# Reading a nanobody interface on a transferrin-binding protein-like target

The surface covered by the nanobody was mostly a sheet of strands, bordered by loops and carrying a mix of charged and hydrophobic side chains. It belonged to a transferrin-binding protein-like solute binding protein from Paralysiella testudinis, possibly shown here as a single domain. All structures and outcomes below were computed, and none was confirmed by experiment.

Target: MSYARYGVVKVDGNPIVFAQGNLSTDTPTTGKATYEGLSVHVAGSAAPITGDSRFDVDFGAKKLIGVVGVAGGGIELSADITGNTFSGTHQISGVQTQGAFYGPQAAELSGTYSNKAANYNGAFGAVKQP

Starting nanobody: QVQLQESGGGLVQAGGSLRLSCAASGTTGDVIYDGWYRQAPGKQREWVAGIFGGGIIFYADFVKGRFTISRDNAKNTVFLQMNSLKPEDTAVYYCNRQTSDNFGKFGPWGKGTQVTVSS

Predicted starting complex, target first:
């Protein structure tokens, strides 16, 4: 990825997930795009694990749905888009997602997710596909 | 509006197999994502598997290679092949379809199909 970074750091011994970068200033307001990339997942005190990620974005409807891969499985995410950011709570699992678009024309997306009831969180980063 | 009809459930012994079907009539707009979900008594509904419009597939962690999602676009049908079934797979299984016309909305749900796995 060229515009965003994501990962996990320890703060006072606690793993904290993050996503950051050069925010998109020209995020599309119409059209659709797909994004593919990677993820990192933190469950309780277990070592972080990496996976893949996929997102379908509808800029006109201001919605996204995605899945992050976890140890051969995955977690479904959904969010609403406001400007160059997105956030949402998945209607079924209660997973909370938040993030942003990065680079020109939302070239990349990155964010974090959490589920307090299931004691996990994670971060993801993905690149717009042709 | 999309109408979803799940079928193929039943009673099966542990280690057995079932193939679930989801007929999606009345689909308007482009298909973005199809998902399978399940709900056991007294538990929240949980995601099982998903297939994106381009064919990329993801599974929930508990599947562990036992289930396979697929889609037949000509028949407007989504399948879940379930192998090596366990008692903990007992649940009502539901499908959901995300299209350009209903994107981001997870309802209305169908009646589902009951899967019961005995030891």

Numbering runs sequentially along each chain and follows no antibody scheme. At the start, the binder's Y33 in CDR1 and framework residues Y37 and W47 hydrogen bonded to target E76. CDR2 lay over the target's R54 and V67, while CDR3 reached its I65 and the stretch from H90 to I92.

## 1. Y59T + F103L

With Y59T + F103L, the nanobody was predicted to bind more tightly than the starting design. In CDR2, Y59 had formed a backbone hydrogen bond with target G74; threonine kept it and added bonds to the backbone of G72 and G73. In CDR3, F103 had spread across the target's D56, D58, K63, L64 and I65, whereas the smaller leucine touched only I65. Binder D61 also gained a hydrogen bond to target G73. This mutant alone could not separate the two substitutions, and both passed into the current lead.

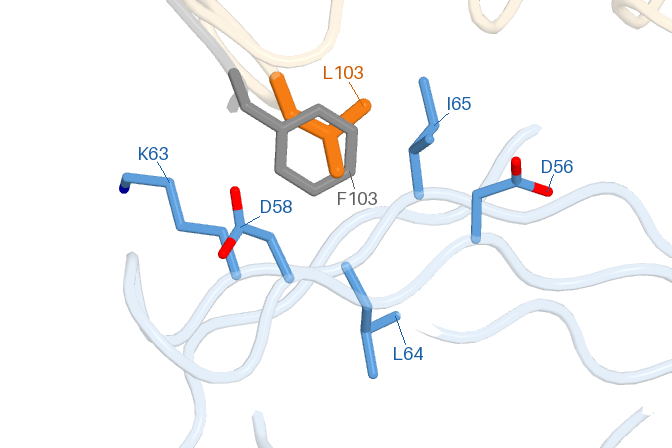
F103L beside target D56, D58, K63, L64 and I65, with the old side chain gray, the new one orange and the target's residues blue. Only one of the repeated predictions is pictured each time, with dashes for its possible hydrogen bonds; only those that persist from model to model count as bonds in the text.

## 2. F106S

Predicted affinity fell sharply with F106S. This CDR3 phenylalanine had rested against the target's I65, E76, H90, Q91 and I92, with a backbone hydrogen bond to Q91. With serine, no reliable binding arrangement emerged. Such a small side chain probably could not fill the space left by the ring.

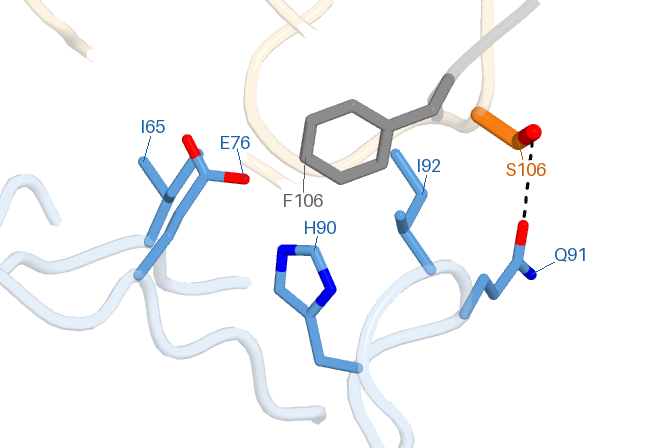
F106S with target I65, E76, H90, Q91 and I92.

## 3. S100T + L103Y

The CDR3 pair S100T + L103Y was predicted to bind far more weakly than the current lead. S100 had touched target K32, and L103 had touched target I65. The mutant could not be placed with confidence, so its new contacts were unknown. Tyrosine may have been too bulky, but threonine's added branch could also have mattered.

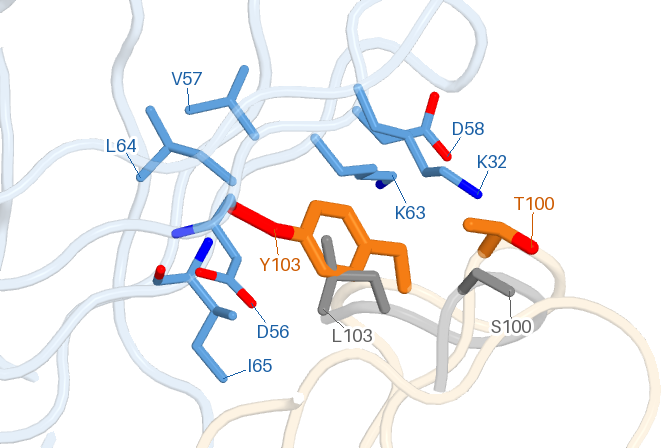
S100T + L103Y among target K32, D56, V57, D58, K63, L64 and I65.

## 4. F52T + T59Y

F52T + T59Y, both in CDR2, brought a large fall in predicted affinity. F52 had covered the target's R54, D56 and V67, while T59 had bonded to the target backbone from G72 to G74. The mutant's position on the target was uncertain. Losing the broad ring at 52 was a plausible cause, though the two changes were confounded.

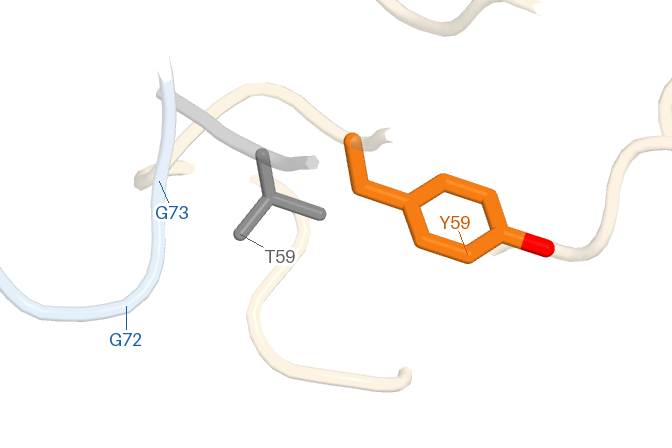
T59Y near target G72 and G73.

## 5. T59Y

T59Y alone left predicted affinity essentially unchanged. Tyrosine kept the backbone bond with target G74 but lost those to G72 and G73, and binder D61 also let go of G73. Those extra bonds apparently contributed little. The result pointed to F103L as the main gain in mutant 1 and F52T as the main loss in mutant 4. The current lead retained T59.

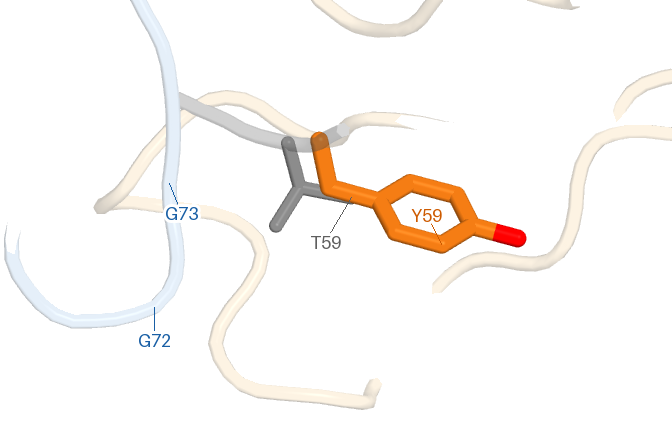
T59Y alongside target G72 and G73.

## 6. I56L + L103T

Much weaker binding was predicted for I56L + L103T. Binder I56, in CDR2, had leaned on target R54, and L103 on target I65. No dependable model of the complex resulted. Threonine, shorter and more polar than leucine, may have suited I65 poorly, but its effect was not isolated.

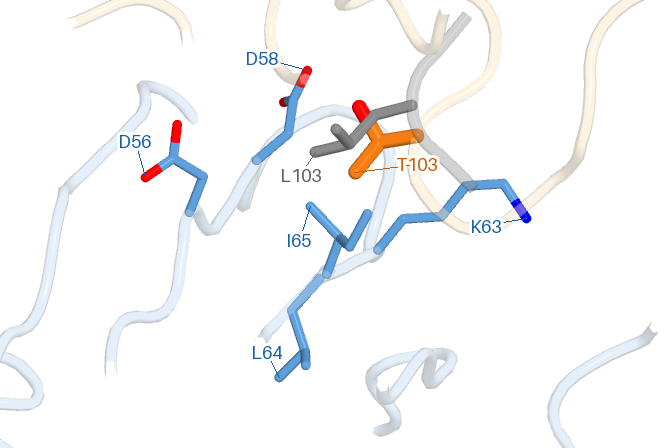
L103T with target D56, D58, K63, L64 and I65.

## 7. I56S

I56S was predicted to bind about as tightly as the current lead, which kept its isoleucine. Serine gave up the contact with target R54 and found no lasting replacement, and binder T59 lost its bond to target G72. The hydrophobic contact at binder position 56 therefore seemed dispensable, which cast more suspicion on L103T in mutant 6.

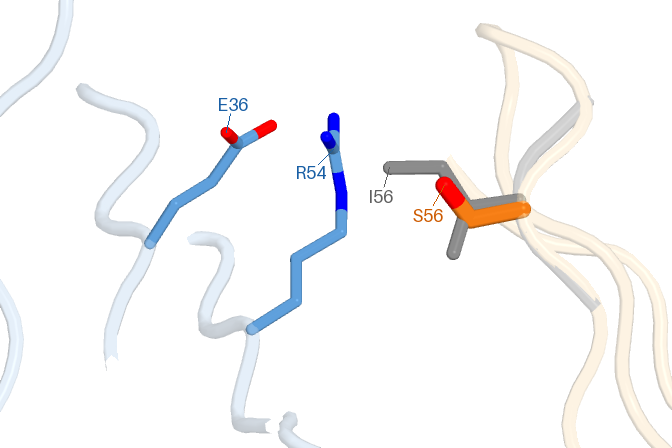
I56S near target E36 and R54.

## 8. F52M

Predicted affinity dropped steeply with F52M. The ring had spanned the target's R54, D56 and V67, and with methionine the nanobody had no well-defined placement. Methionine is hydrophobic but flexible, so this result, together with F52T, suggested that the site needed a flat, rigid side chain.

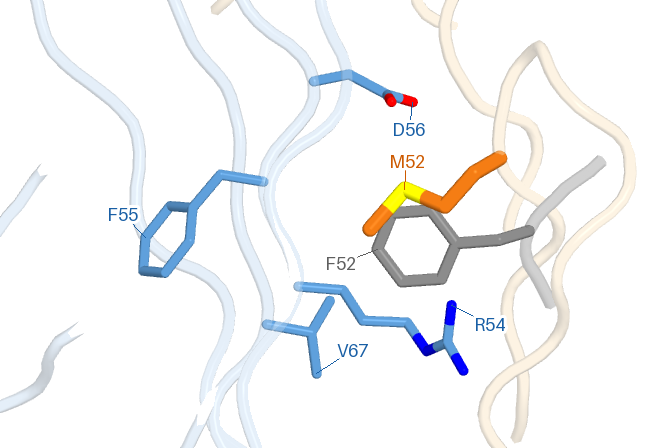
F52M with target R54, F55, D56 and V67.

## 9. F106Y

F106Y raised predicted affinity and was carried into the current lead. Tyrosine no longer touched target I65, but it preserved the ring's contacts with H90, Q91 and I92 and the backbone bond to Q91. It also formed hydrogen bonds with the target's E76 and H90. Serine had offered a hydroxyl too, so the benefit probably depended on a ring that filled the site and held the hydroxyl within reach of these partners.

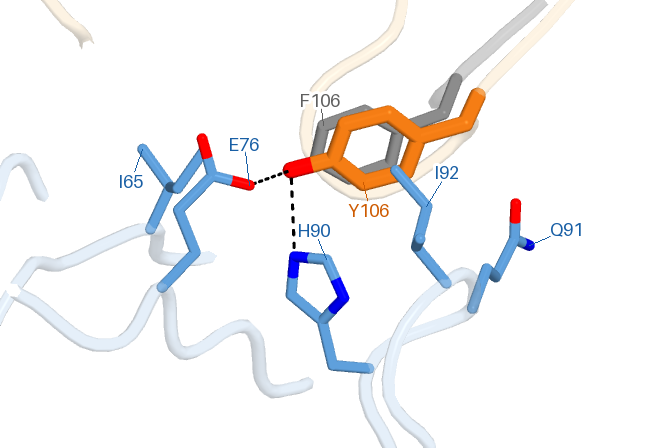
F106Y with target I65, E76, H90, Q91 and I92.

## 10. F58T

The F58T mutant was predicted to bind much more weakly. In CDR2, F58 had bridged two target strands, touching D52 through R54 and V67 through G69. Threonine reached only V67. Binder R45 gained a contact with target I92, but this apparently could not make up for the lost coverage.

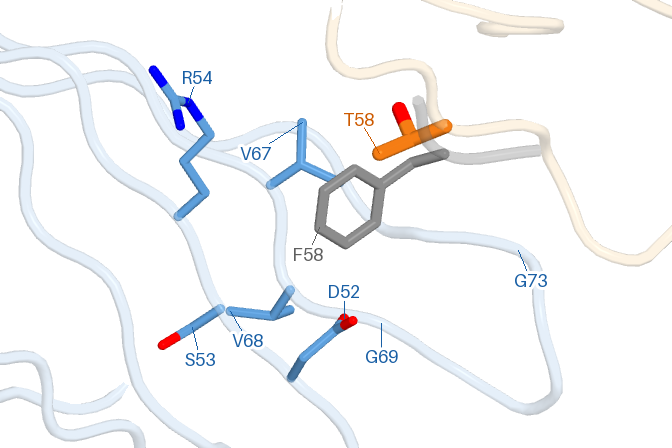
F58T among target D52, S53, R54, V67, V68, G69 and G73.

## 11. I56S + L103F

For I56S + L103F, predicted affinity fell a long way. Serine stayed against target R54 and now hydrogen bonded to it. Phenylalanine touched the target's K63, L64 and I65, just as leucine did in the current lead, while binder Q98 lost contact with I65. These modest changes did not explain so large a drop. Because I56S had been neutral in an earlier background, L103F was the likelier cause, consistent with mutant 1.

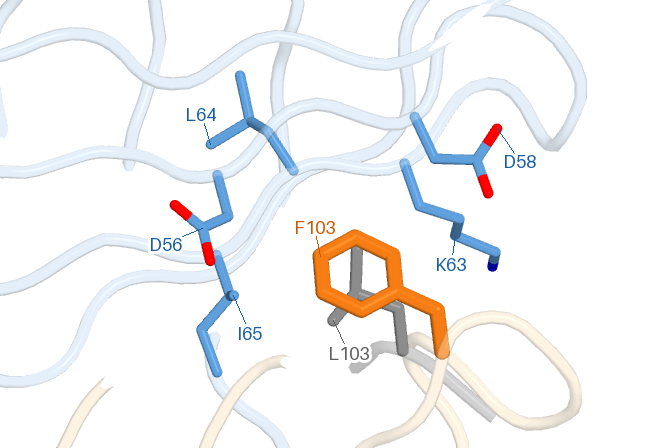
L103F beside target D56, D58, K63, L64 and I65.

## 12. G53S + I57T

Tighter binding was predicted for G53S + I57T, and both CDR2 substitutions joined the current lead. Neither original residue had held a lasting contact with the target. Afterwards, binder S53 only grazed target D56, and T57 still had no partner. The contacts did not account for the gain, although an effect on loop shape was possible.

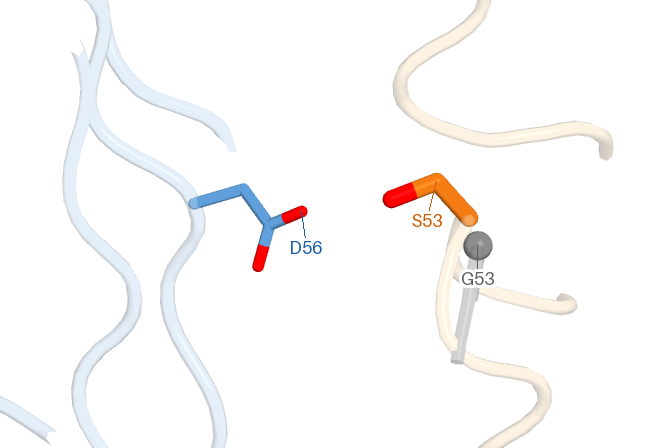
G53S near target D56.

## 13. V31I + I56R

Predicted affinity rose with V31I + I56R, which became the current lead. Position 31 in CDR1 made no persistent target contact with either side chain. At binder position 56, arginine traded isoleucine's contact with target R54 for salt bridges to the target's E36 and D52. A long, positive side chain suited this acidic pair and offered the likeliest explanation, though it was never tested without V31I.

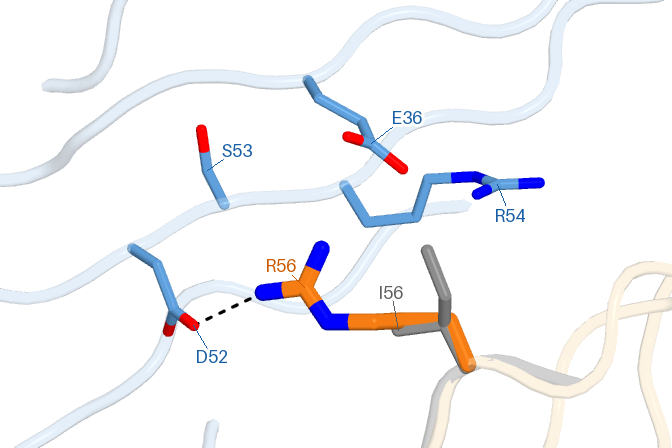
I56R with target E36, D52, S53 and R54.

## 14. F52M + S100Y

F52M + S100Y was predicted to bind far more weakly. F52 had covered the target's R54, D56, G66 and V67, but methionine retained only R54. Tyrosine settled against target K32, where S100 had merely brushed K32, D58 and A61. Meanwhile, binder D30 and I32 lost contact with K32, and T59 lost its backbone bond with target G74. The outcome echoed F52M alone, leaving the effect of S100Y unclear.

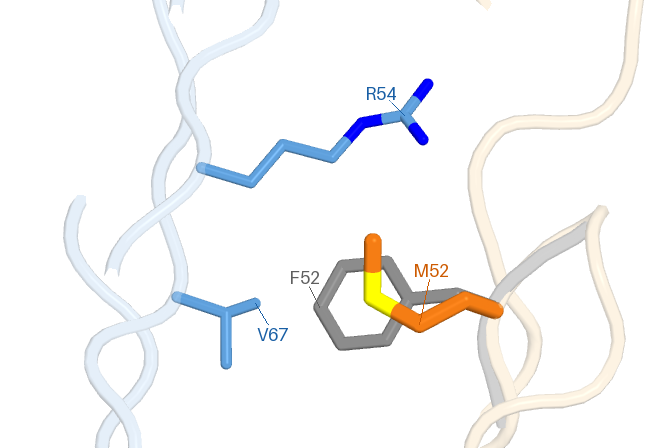
F52M with target R54 and V67, the old binder laid onto the new pose.

## 15. Y33V + R56H

A large loss of predicted affinity followed Y33V + R56H. Y33 had lain against the target's I65, V67 and E76 and hydrogen bonded to E76; valine only skimmed I65 and E76. Histidine, shorter than arginine and usually uncharged, touched target R54 but lost the salt bridges to E36 and D52. Binder Y37 also lost its packing against E76, and D30 and I32 slipped off target K32. Either substitution could have driven the fall.

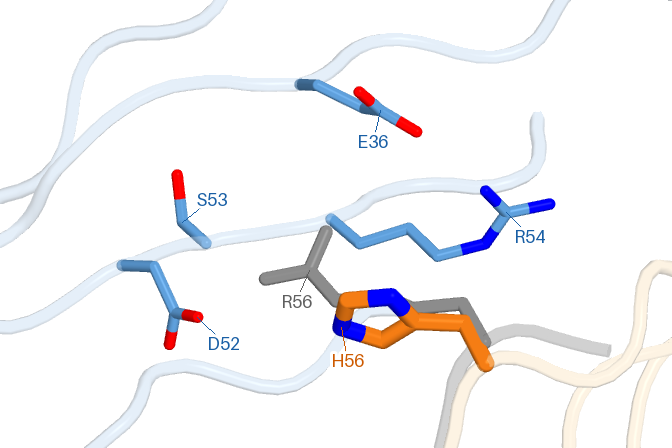
R56H with target E36, D52, S53 and R54.

## What the predictions favor on this target

The best design was mutant 13, carrying V31I + G53S + I56R + I57T + Y59T + F103L + F106Y. It was predicted to bind far more tightly than the start, with a confidently modelled interface.

Final nanobody: QVQLQESGGGLVQAGGSLRLSCAASGTTGDIIYDGWYRQAPGKQREWVAGIFSGGRTFTADFVKGRFTISRDNAKNTVFLQMNSLKPEDTAVYYCNRQTSDNLGKYGPWGKGTQVTVSS

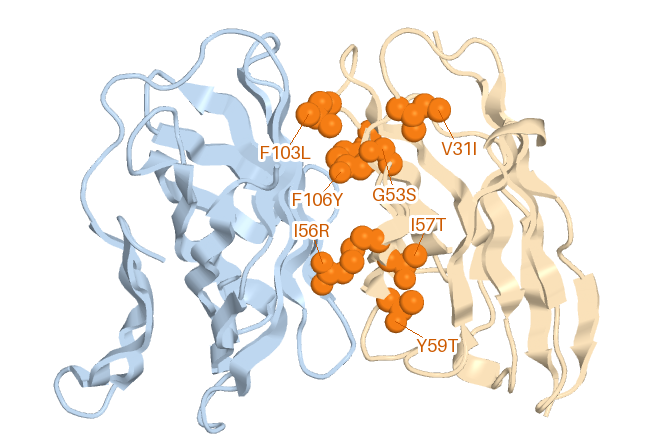
The final complex, with the target pale blue, the binder pale orange and side chains that differ from the start as orange spheres.

The predictions favored aromatic rings at binder positions 52, 58 and 106. F52 and F58 covered the sheet around target R54 and V67, while Y106 lay against target H90 through I92. Tyrosine there also joined binder Y33, Y37 and W47 in hydrogen bonding to target E76, although Y37 and W47 were never varied and Y33 changed only in a pair.

Near target I65, leucine was preferred at binder position 103. Arginine at 56 appeared to suit the target's E36 and D52, and position 59 accepted either threonine or tyrosine. The clearest things to avoid were replacing the rings at 52, 58 or 106 with small or flexible side chains and, less certainly, putting an aromatic or polar residue at 103.